The binder, an antibody Fv, covered a patch of strands and loops on a Brevibacterium PTS sugar transporter, or possibly one domain of it. The patch offered acidic, basic and hydrophobic side chains close together.

Target sequence: MDKAEQIVAGLGGADNIEDIEACITRLRVEITDGSQVDEAALKAAGAFGVVSQGEIVQVVVGPEADILVDDIKDLLP

Starting design: VH: EVQLVQSGAEVKKPGASVKVSCKASGYTFTSHDMYWVRQAPGQGLEWIGEISPKFRFPNFNEKFKSRATLTVDTSTSTAYLELSSLRSEDTAVYYCARFSRSSYWGQGTLVTVSS VL: DIQMTQSPSSLSASVGDRVTITCKASQNIYFLVAWFQQKPGKAPKGLIYSANILFSGVPSRFSGSGSGTDFTLTISSLQPEDFATYYCQQLLEYPFTFGQGTKVEIK

Here is the predicted structure of the unmutated complex.
């Protein structure tokens, strides 16, 4: 799996992602079910940090955050 | 061109509140976080917090969490910092900032807290 | 909180000098550091993000390096407009703490 696919899987799959935005080094993701978020999988996919606050998950990915958001959006229904 | 224009200087007494505005222009307001930083006279920079205008989702330095409120008004492309229960050590210049591959800062807002 | 410690607190240098400022994080922050320049009475200006990437419009005499806990900002040939205070900031986890600053003064 490429990095975008690995991140989607770690976020609980495409159906668990309601919306996503990029910051400088972060993905900010609105998710449906927080219990499906796998922080270990996200770190294995190359995330430097994961912050969960309810239905918002932030994934620290580095300077390619905006490219990754575009790639992730292509994997969503 | 991206611009962040902040409200004017404020003088407050201890125990009062202050609300600083930061009006953004030149970019899609909901596409980037707004960061808030302050600097006491002669001191370094201190991160207060940030807010996602898209999700209306703030994150705070725990030091300020009980007294600070970060909000946005997307219809006017304006971010707000409100700080309550002011103390003399809250005297500082308060900055809003937005970062991408470029760095944009407001001009700063001096808040003076004195009895 | 992650502490960011800058060295030196101040330095004096001449135009044309190579200036090096260091920043040490209290824990691994990978490459998630930014550097800022601030002149008296002015808002800060971003120089570098992600340890070594220049913000748009920043002169190439500025460079950054490091990873993990130890980071360096270098000015290869100091110019008159570079006399300022410099700050590092970690961007790994909240709160996004700054270093205490390094003042670069004319000798």
């Amino acid at each position: 799996m490429d990095k975008a696919e690995q991140i989607v899987a770690g976020l609980g799959g495409a159906d668990n992602i309601e919306d996503i935005e990029a910051c400088i080094t972060r993905l900010r993701v609105e998710i449906t079910d927080g219990s499906q978020v796998d922080e270990a999988a996200l770190k294995a996919a190359g995330a430097f940090g994961v912050v969960s606050q309810g239905e918002i998950v932030q994934v620290v990915v580095g300077p390619e955050a905006d490219i990754l958001v575009d790639d992730i959006k292509d994997l969503l229904p | 061109e991206v611009q962040l224009v902040q409200s004017g200087a404020e003088v407050k007494k201890p125990g009062a509140s202050v609300k600083v505005s930061c009006k953004a222009s030149g970019y899609t307001f909901t596409s980037h976080d707004m960061y808030w930083v302050r600097q006491a006279p002669g001191q370094g920079l201190e991160w207060i917090g940030e807010i996602s205008p898209k999700f209306r989702f703030p994150n705070f330095n725990e030091k300020f969490k009980s007294r600070a409120t970060l909000t946005v008004d997307t219809s006017t492309s304006t971010a707000y910092l409100e700080l309550s229960s002011l103390r003399s050590e809250d005297t500082a210049v308060y900055y809003c900032a937005r970062f991408s591959r470029s760095s944009y800062w407001g001009q700063g807002t001096l808040v003076t807290v004195s009895s | 909180d992650i502490q960011m410690t800058q060295s030196p607190s101040s330095l004096s240098a001449s135009v044309g000098d190579r200036v090096t400022i260091t920043c040490k994080a209290s824990q691994n922050i990978y490459f998630l550091v930014a550097w800022f320049q601030q002149k008296p009475g002015k808002a800060p200006k971003g120089l570098i993000y992600s340890a070594n990437i220049l913000f748009s419009g920043v002169p190439s005499r500025f460079s950054g390096s490091g990873s993990g806990t130890d980071f360096t900002l270098t000015i290869s040939s100091l110019q008159p407009e570079d006399f300022a205070t410099y700050y590092c900031q970690q961007l790994l986890e909240y709160p996004f703490t700054f270093g205490q600053g390094t003042k670069v003064e004319i000798k």

All structures and binding effects here were computed with a model rather than measured. Numbering runs sequentially along each chain and follows no antibody scheme. Binder residues are marked heavy-chain or light-chain, and unmarked residues are the target's. Each step was compared with the reference, the best design up to that point.

At the outset, the heavy chain faced D19, E21, R28 and I56 on the strands and reached D66 on a helix. The light chain covered R26, F48 and the loop around P63.

## Step 1

Once heavy-chain D33K/S100T and light-chain L91I were introduced, the predicted binding became far weaker. Heavy-chain D33, in CDR-H1, had formed a salt bridge with R28, while the other two positions only grazed the target. The variant could not be placed reliably, but lysine facing arginine was a plausible source of repulsion. The starting design remained the reference.

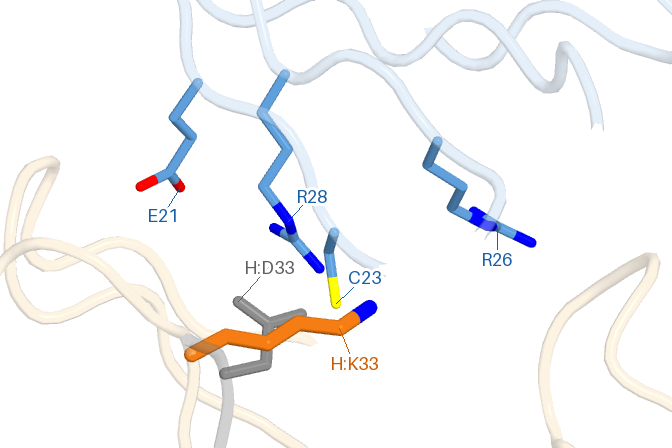
Heavy-chain D33K near E21, C23, R26 and R28, with the old side chain gray, the new one orange and target residues blue. Dashes in these pictures mark polar contacts in a single prediction; only those that persist from model to model count as bonds in the text.

## Step 2

With heavy-chain T30S and light-chain Y94W/F96Y, the binder was expected to bind far less tightly. In CDR-L3, light-chain Y94 had hydrogen-bonded to R26 and Q58, and light-chain F96 had rested against R26. No dependable structure emerged, though bulkier rings and the missing hydroxyl at light-chain 94 may have disturbed this arrangement. The edits were dropped.

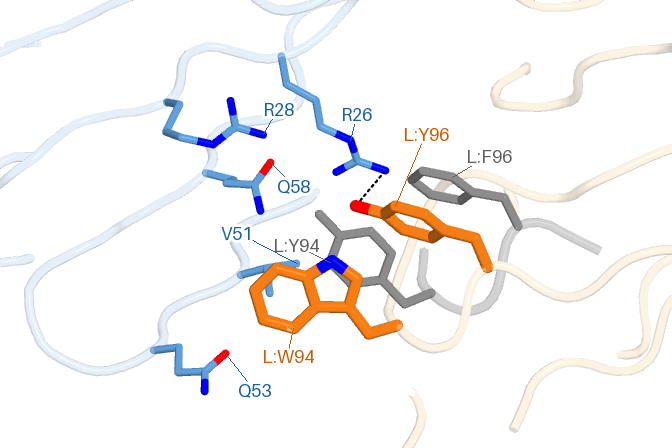
Light-chain Y94W/F96Y beside R26, R28 and Q58.

## Step 3

The model suggested that heavy-chain F55L and light-chain L91F/L92M left affinity lower than before. Heavy-chain F55, in CDR-H2, had spread across D19, E21, R28, E30 and I56, whereas leucine reached only E21 and R28. The light-chain contacts changed little, so lost coverage was the likeliest explanation. The reference stood.

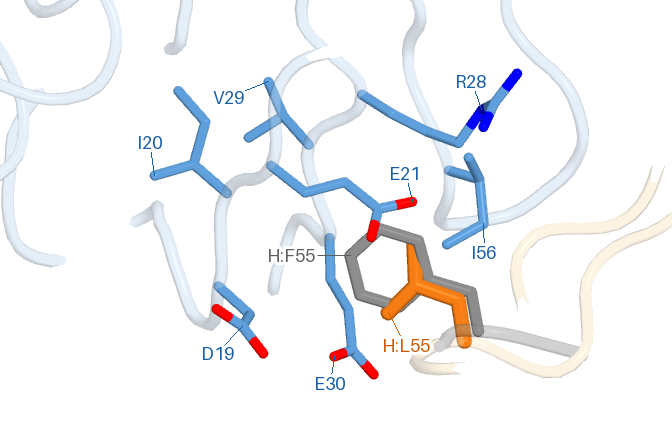
Heavy-chain F55L with D19, E21, R28, E30 and I56.

## Step 4

The predicted effect of heavy-chain F99L and light-chain Y30F on binding was an improvement. Light-chain 30 stayed against F48, while leucine in CDR-H3 made less contact with I24 than phenylalanine had. Heavy-chain F57 gained contact with R28, but the contacts offered no clear explanation for the result. This variant became the reference.

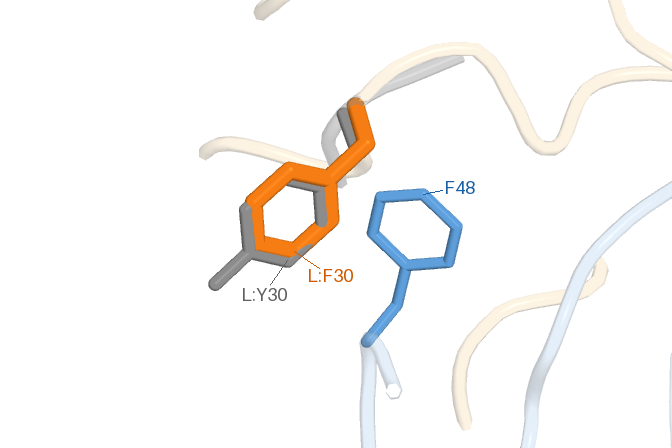
Light-chain Y30F beside F48.

## Step 5

Heavy-chain E50Y/F55Q/F57D, assessed against the target, gave a large predicted loss in affinity. Heavy-chain E50 had paired with R26 and R28, and both phenylalanines had covered I56 and nearby side chains. Removing that charge and both rings together probably cost too much, although the model found no trustworthy arrangement to inspect. Nothing was kept.

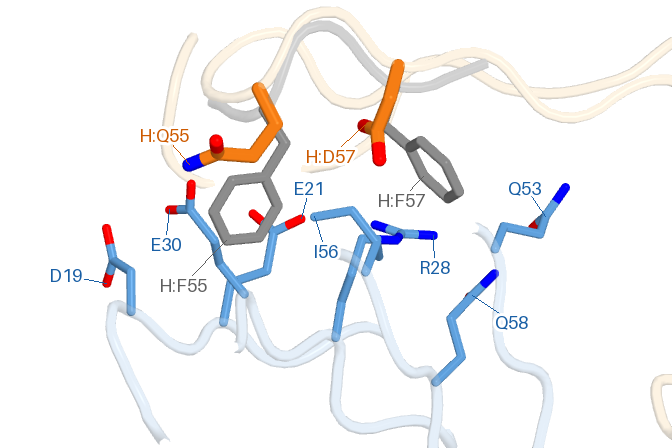
Heavy-chain F55Q/F57D overlaid on the reference pose, near D19, E21, R28, Q53 and I56.

## Step 6

The sequence containing heavy-chain P53T/F57V and light-chain F30Y was predicted to bind about as tightly as the reference. Valine lost contact with R28 and only brushed Q53 and I56, suggesting that the ring at heavy-chain 57 was dispensable. Heavy-chain 53 stayed clear of the target, and light-chain 30 still met F48. The reference was retained.

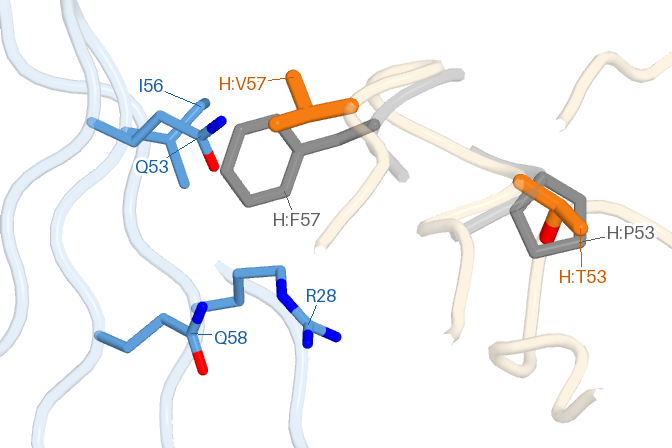
Heavy-chain F57V/P53T with R28, Q53, I56 and Q58.

## Step 7

Once heavy-chain E50L/N59R was introduced, the binder became far weaker in the model. Leucine could not replace the salt bridges to R26 and R28, and heavy-chain N59 had hydrogen-bonded to Q53. The new pose was uncertain, but removing an acid while adding a base near target arginines was probably unfavorable. Both edits were discarded.

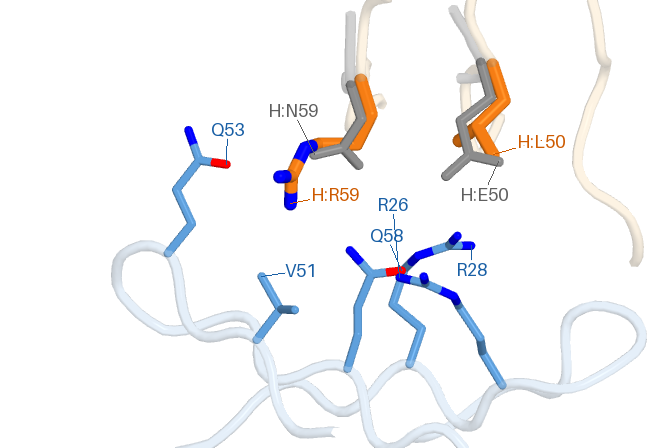
Heavy-chain N59R/E50L near R26, R28, Q53 and Q58.

## Step 8

With heavy-chain R101K and light-chain S50I/Y94K, the binder was expected to bind much less tightly. The original residues had, respectively, paired with D66, touched P63, and hydrogen-bonded to R26 and Q58. Lysine near R26 may have been repelled, but without a credible structure the causes could not be separated. The reference stood.

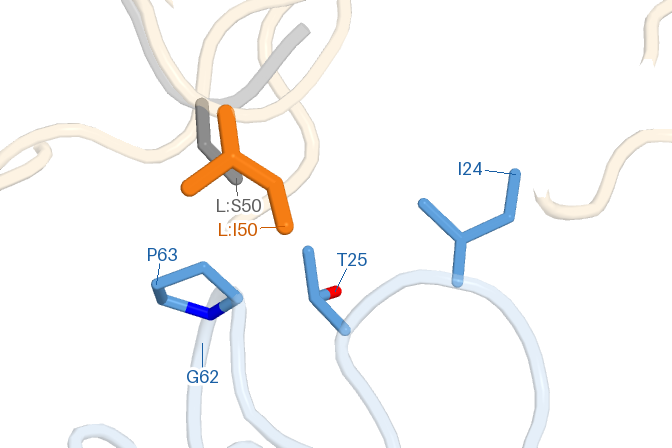
Light-chain S50I near I24, T25, G62 and P63.

## Step 9

The model suggested that heavy-chain Y35N/F57P and light-chain L91S left affinity about where it was. Proline kept contact with Q53 and I56 but lost R28, and heavy-chain 35 no longer brushed I24. Light-chain S91 gained a backbone hydrogen bond to R26, while heavy-chain S52 lost its bond to E21. Gains and losses may have cancelled, and the edits were not adopted.

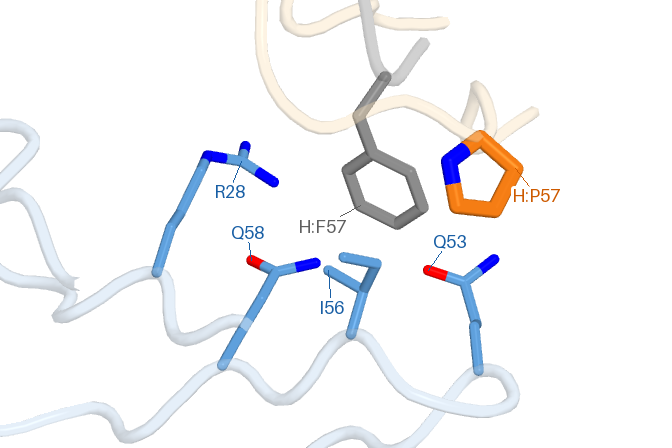
Heavy-chain F57P with R28, Q53, I56 and Q58.

## Step 10

The computed effect of heavy-chain K54R/F57H and light-chain L32I on binding was an improvement. Arginine kept the salt bridge to D19, though the hydrogen bond to the I20 backbone disappeared. Histidine gave up R28 but hydrogen-bonded to Q53. In CDR-L1, isoleucine traded T25 and F48 for V60, which light-chain L92 now also reached. Better hydrophobic packing may have helped, and all three edits entered the reference.

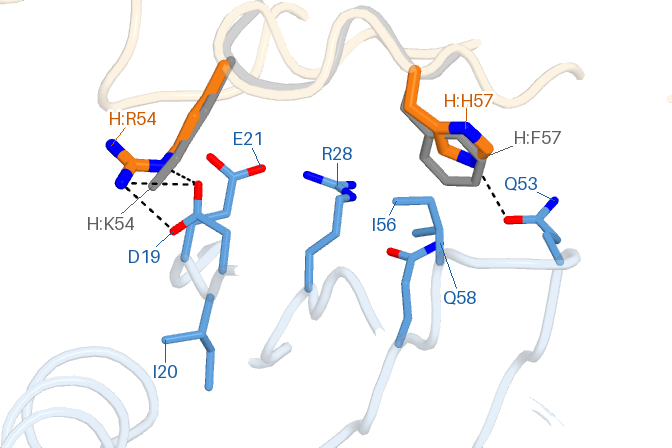
Heavy-chain K54R/F57H near D19, I20, E21, Q53 and I56.

## Step 11

Heavy-chain R54V/L99F showed a large loss in predicted affinity, and the complex could not be modelled with confidence. Valine could not pair with D19 as arginine had, and phenylalanine reversed an edit from step 4 beside I24. The lost charge was a likely cause, though either edit could have contributed. Neither was kept.

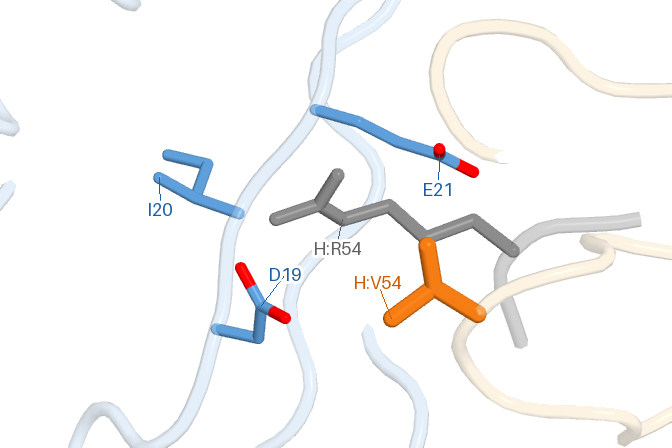
Heavy-chain R54V beside D19, I20 and E21.

## Step 12

The sequence containing heavy-chain S31D/D33E/F55M bound the target more tightly in the model. Glutamate kept the salt bridges to R26 and R28 without sitting close to E21, so its extra length may have eased repulsion. Flexible methionine preserved the ring's broad coverage and added E30. Heavy-chain D31 made no lasting contact, and heavy-chain H57 lost its hydrogen bond to Q53. This became the reference.

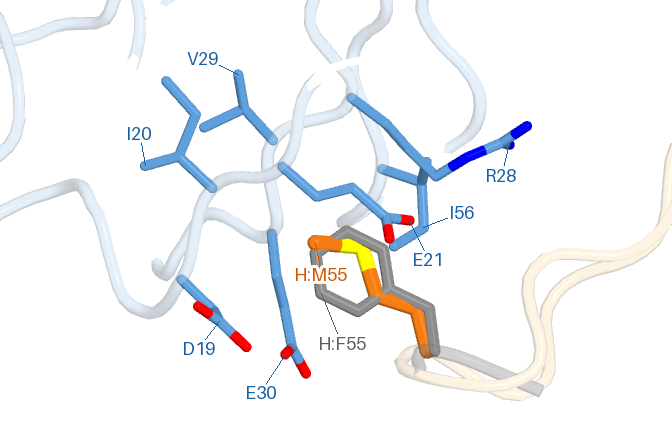
Heavy-chain F55M among D19, I20, E21, R28, V29, E30 and I56.

## Step 13

Once heavy-chain Y35L/L99T/S100K was introduced, the binder became weaker by prediction. Lysine reached C23 and the A22 backbone, and threonine still skimmed I24. However, heavy-chain 35 and light-chain Y94 both lost hydrogen bonds to R26, which may have outweighed the new contacts. The reference was unchanged.

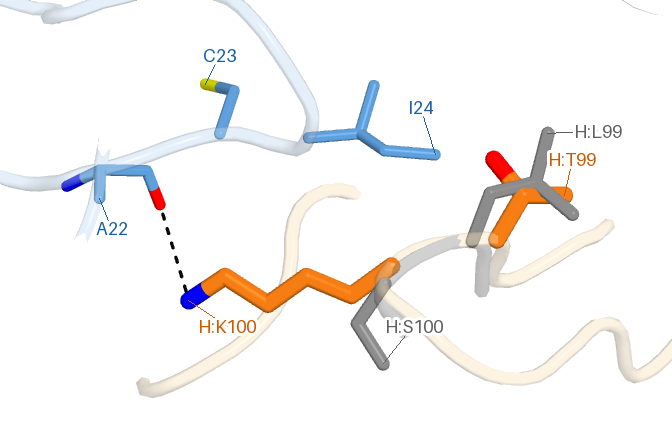
Heavy-chain S100K/L99T near A22, C23 and I24.

## Step 14

With heavy-chain E33D and light-chain F30Y/I32L, all reversions, the binder was expected to bind less tightly. Aspartate again sat near E21 and here paired only with R28. Leucine regained T25 and F48 and tyrosine stayed on F48, but light-chain L92 lost V60. The result fitted a preference for the longer acid without isolating it, and the reversions were dropped.

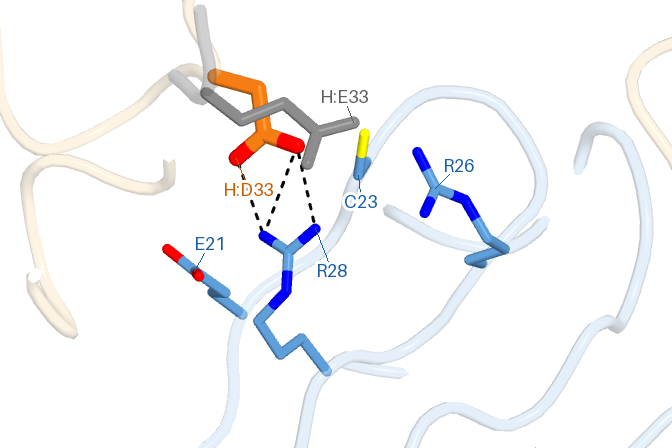
Heavy-chain E33D with E21, C23, R26 and R28.

## Step 15

The model suggested that heavy-chain S52G and light-chain Y94S/F96Y left affinity far lower than before. Glycine lost the hydrogen bond to E21, and serine was apparently too short to reach R26 and Q58. Light-chain Y96 gained a hydrogen bond to R26, which seemingly could not compensate. The reference stood.

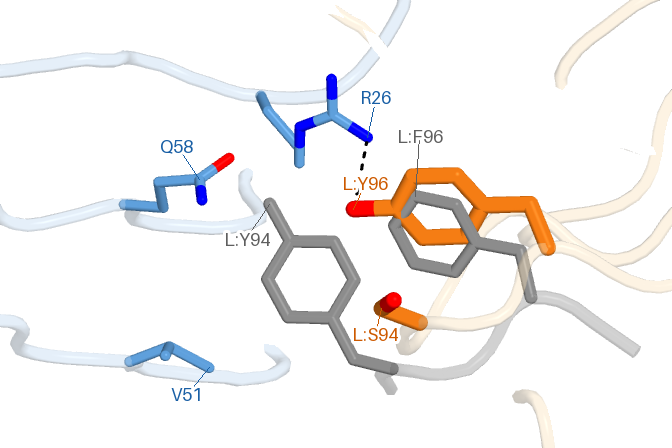
Light-chain Y94S/F96Y near R26, V51 and Q58.

## Step 16

The predicted effect of heavy-chain M34I/H57N on binding was roughly neutral. Heavy-chain 34 made no persistent contact either way. Asparagine stayed against I56 and added a hydrogen bond to R28, a reminder that an extra contact need not improve a design. The reference was retained.

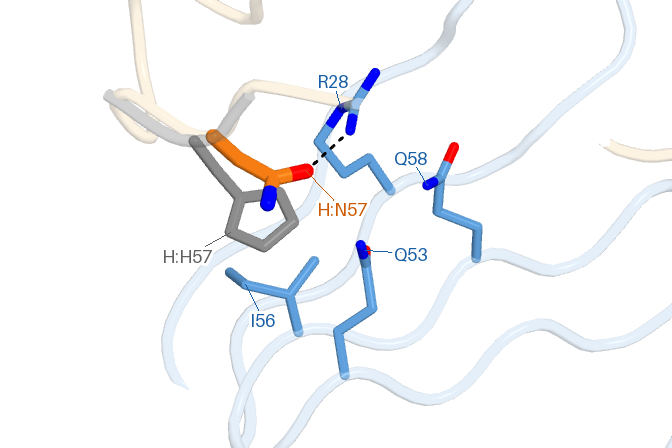
Heavy-chain H57N with R28, Q53, I56 and Q58.

## What the predictions favored

The best design came from step 12 and carried heavy-chain S31D/D33E/K54R/F55M/F57H/F99L and light-chain Y30F/L32I. Its interface was modelled confidently, and its predicted binding was far better than that of the starting design.

Final design: VH: EVQLVQSGAEVKKPGASVKVSCKASGYTFTDHEMYWVRQAPGQGLEWIGEISPRMRHPNFNEKFKSRATLTVDTSTSTAYLELSSLRSEDTAVYYCARLSRSSYWGQGTLVTVSS VL: DIQMTQSPSSLSASVGDRVTITCKASQNIFFIVAWFQQKPGKAPKGLIYSANILFSGVPSRFSGSGSGTDFTLTISSLQPEDFATYYCQQLLEYPFTFGQGTKVEIK

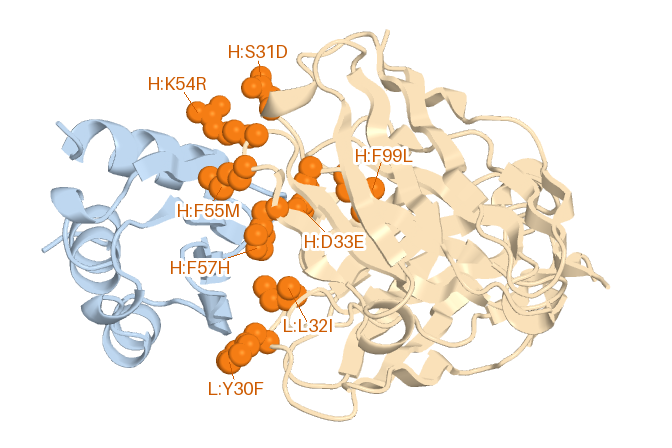
The final complex, with the target pale blue, the binder pale orange and side chains that differ from the start as orange spheres.

Because edits came in groups, each positional preference remains an inference. The predictions favored surrounding R26 and R28 with glutamates at heavy-chain 33 and 50, supported by tyrosines at heavy-chain 35 and light-chain 94. On the acidic side, they favored arginine at heavy-chain 54 for D19 and a serine hydroxyl at heavy-chain 52 for E21. The salt bridge from heavy-chain R101 to D66 was also retained.

Heavy-chain 55 suited a side chain able to lie across the strands, such as methionine or phenylalanine. Hydrophobic residues at light-chain 30, 31, 32 and 92 covered F48, V60 and P63, while heavy-chain 57 tolerated varied uncharged residues.

The changes to avoid were those recurring in variants predicted to be weaker: adding positive charge near R26 and R28, removing the charge at heavy-chain 50 or 54, and replacing light-chain Y94.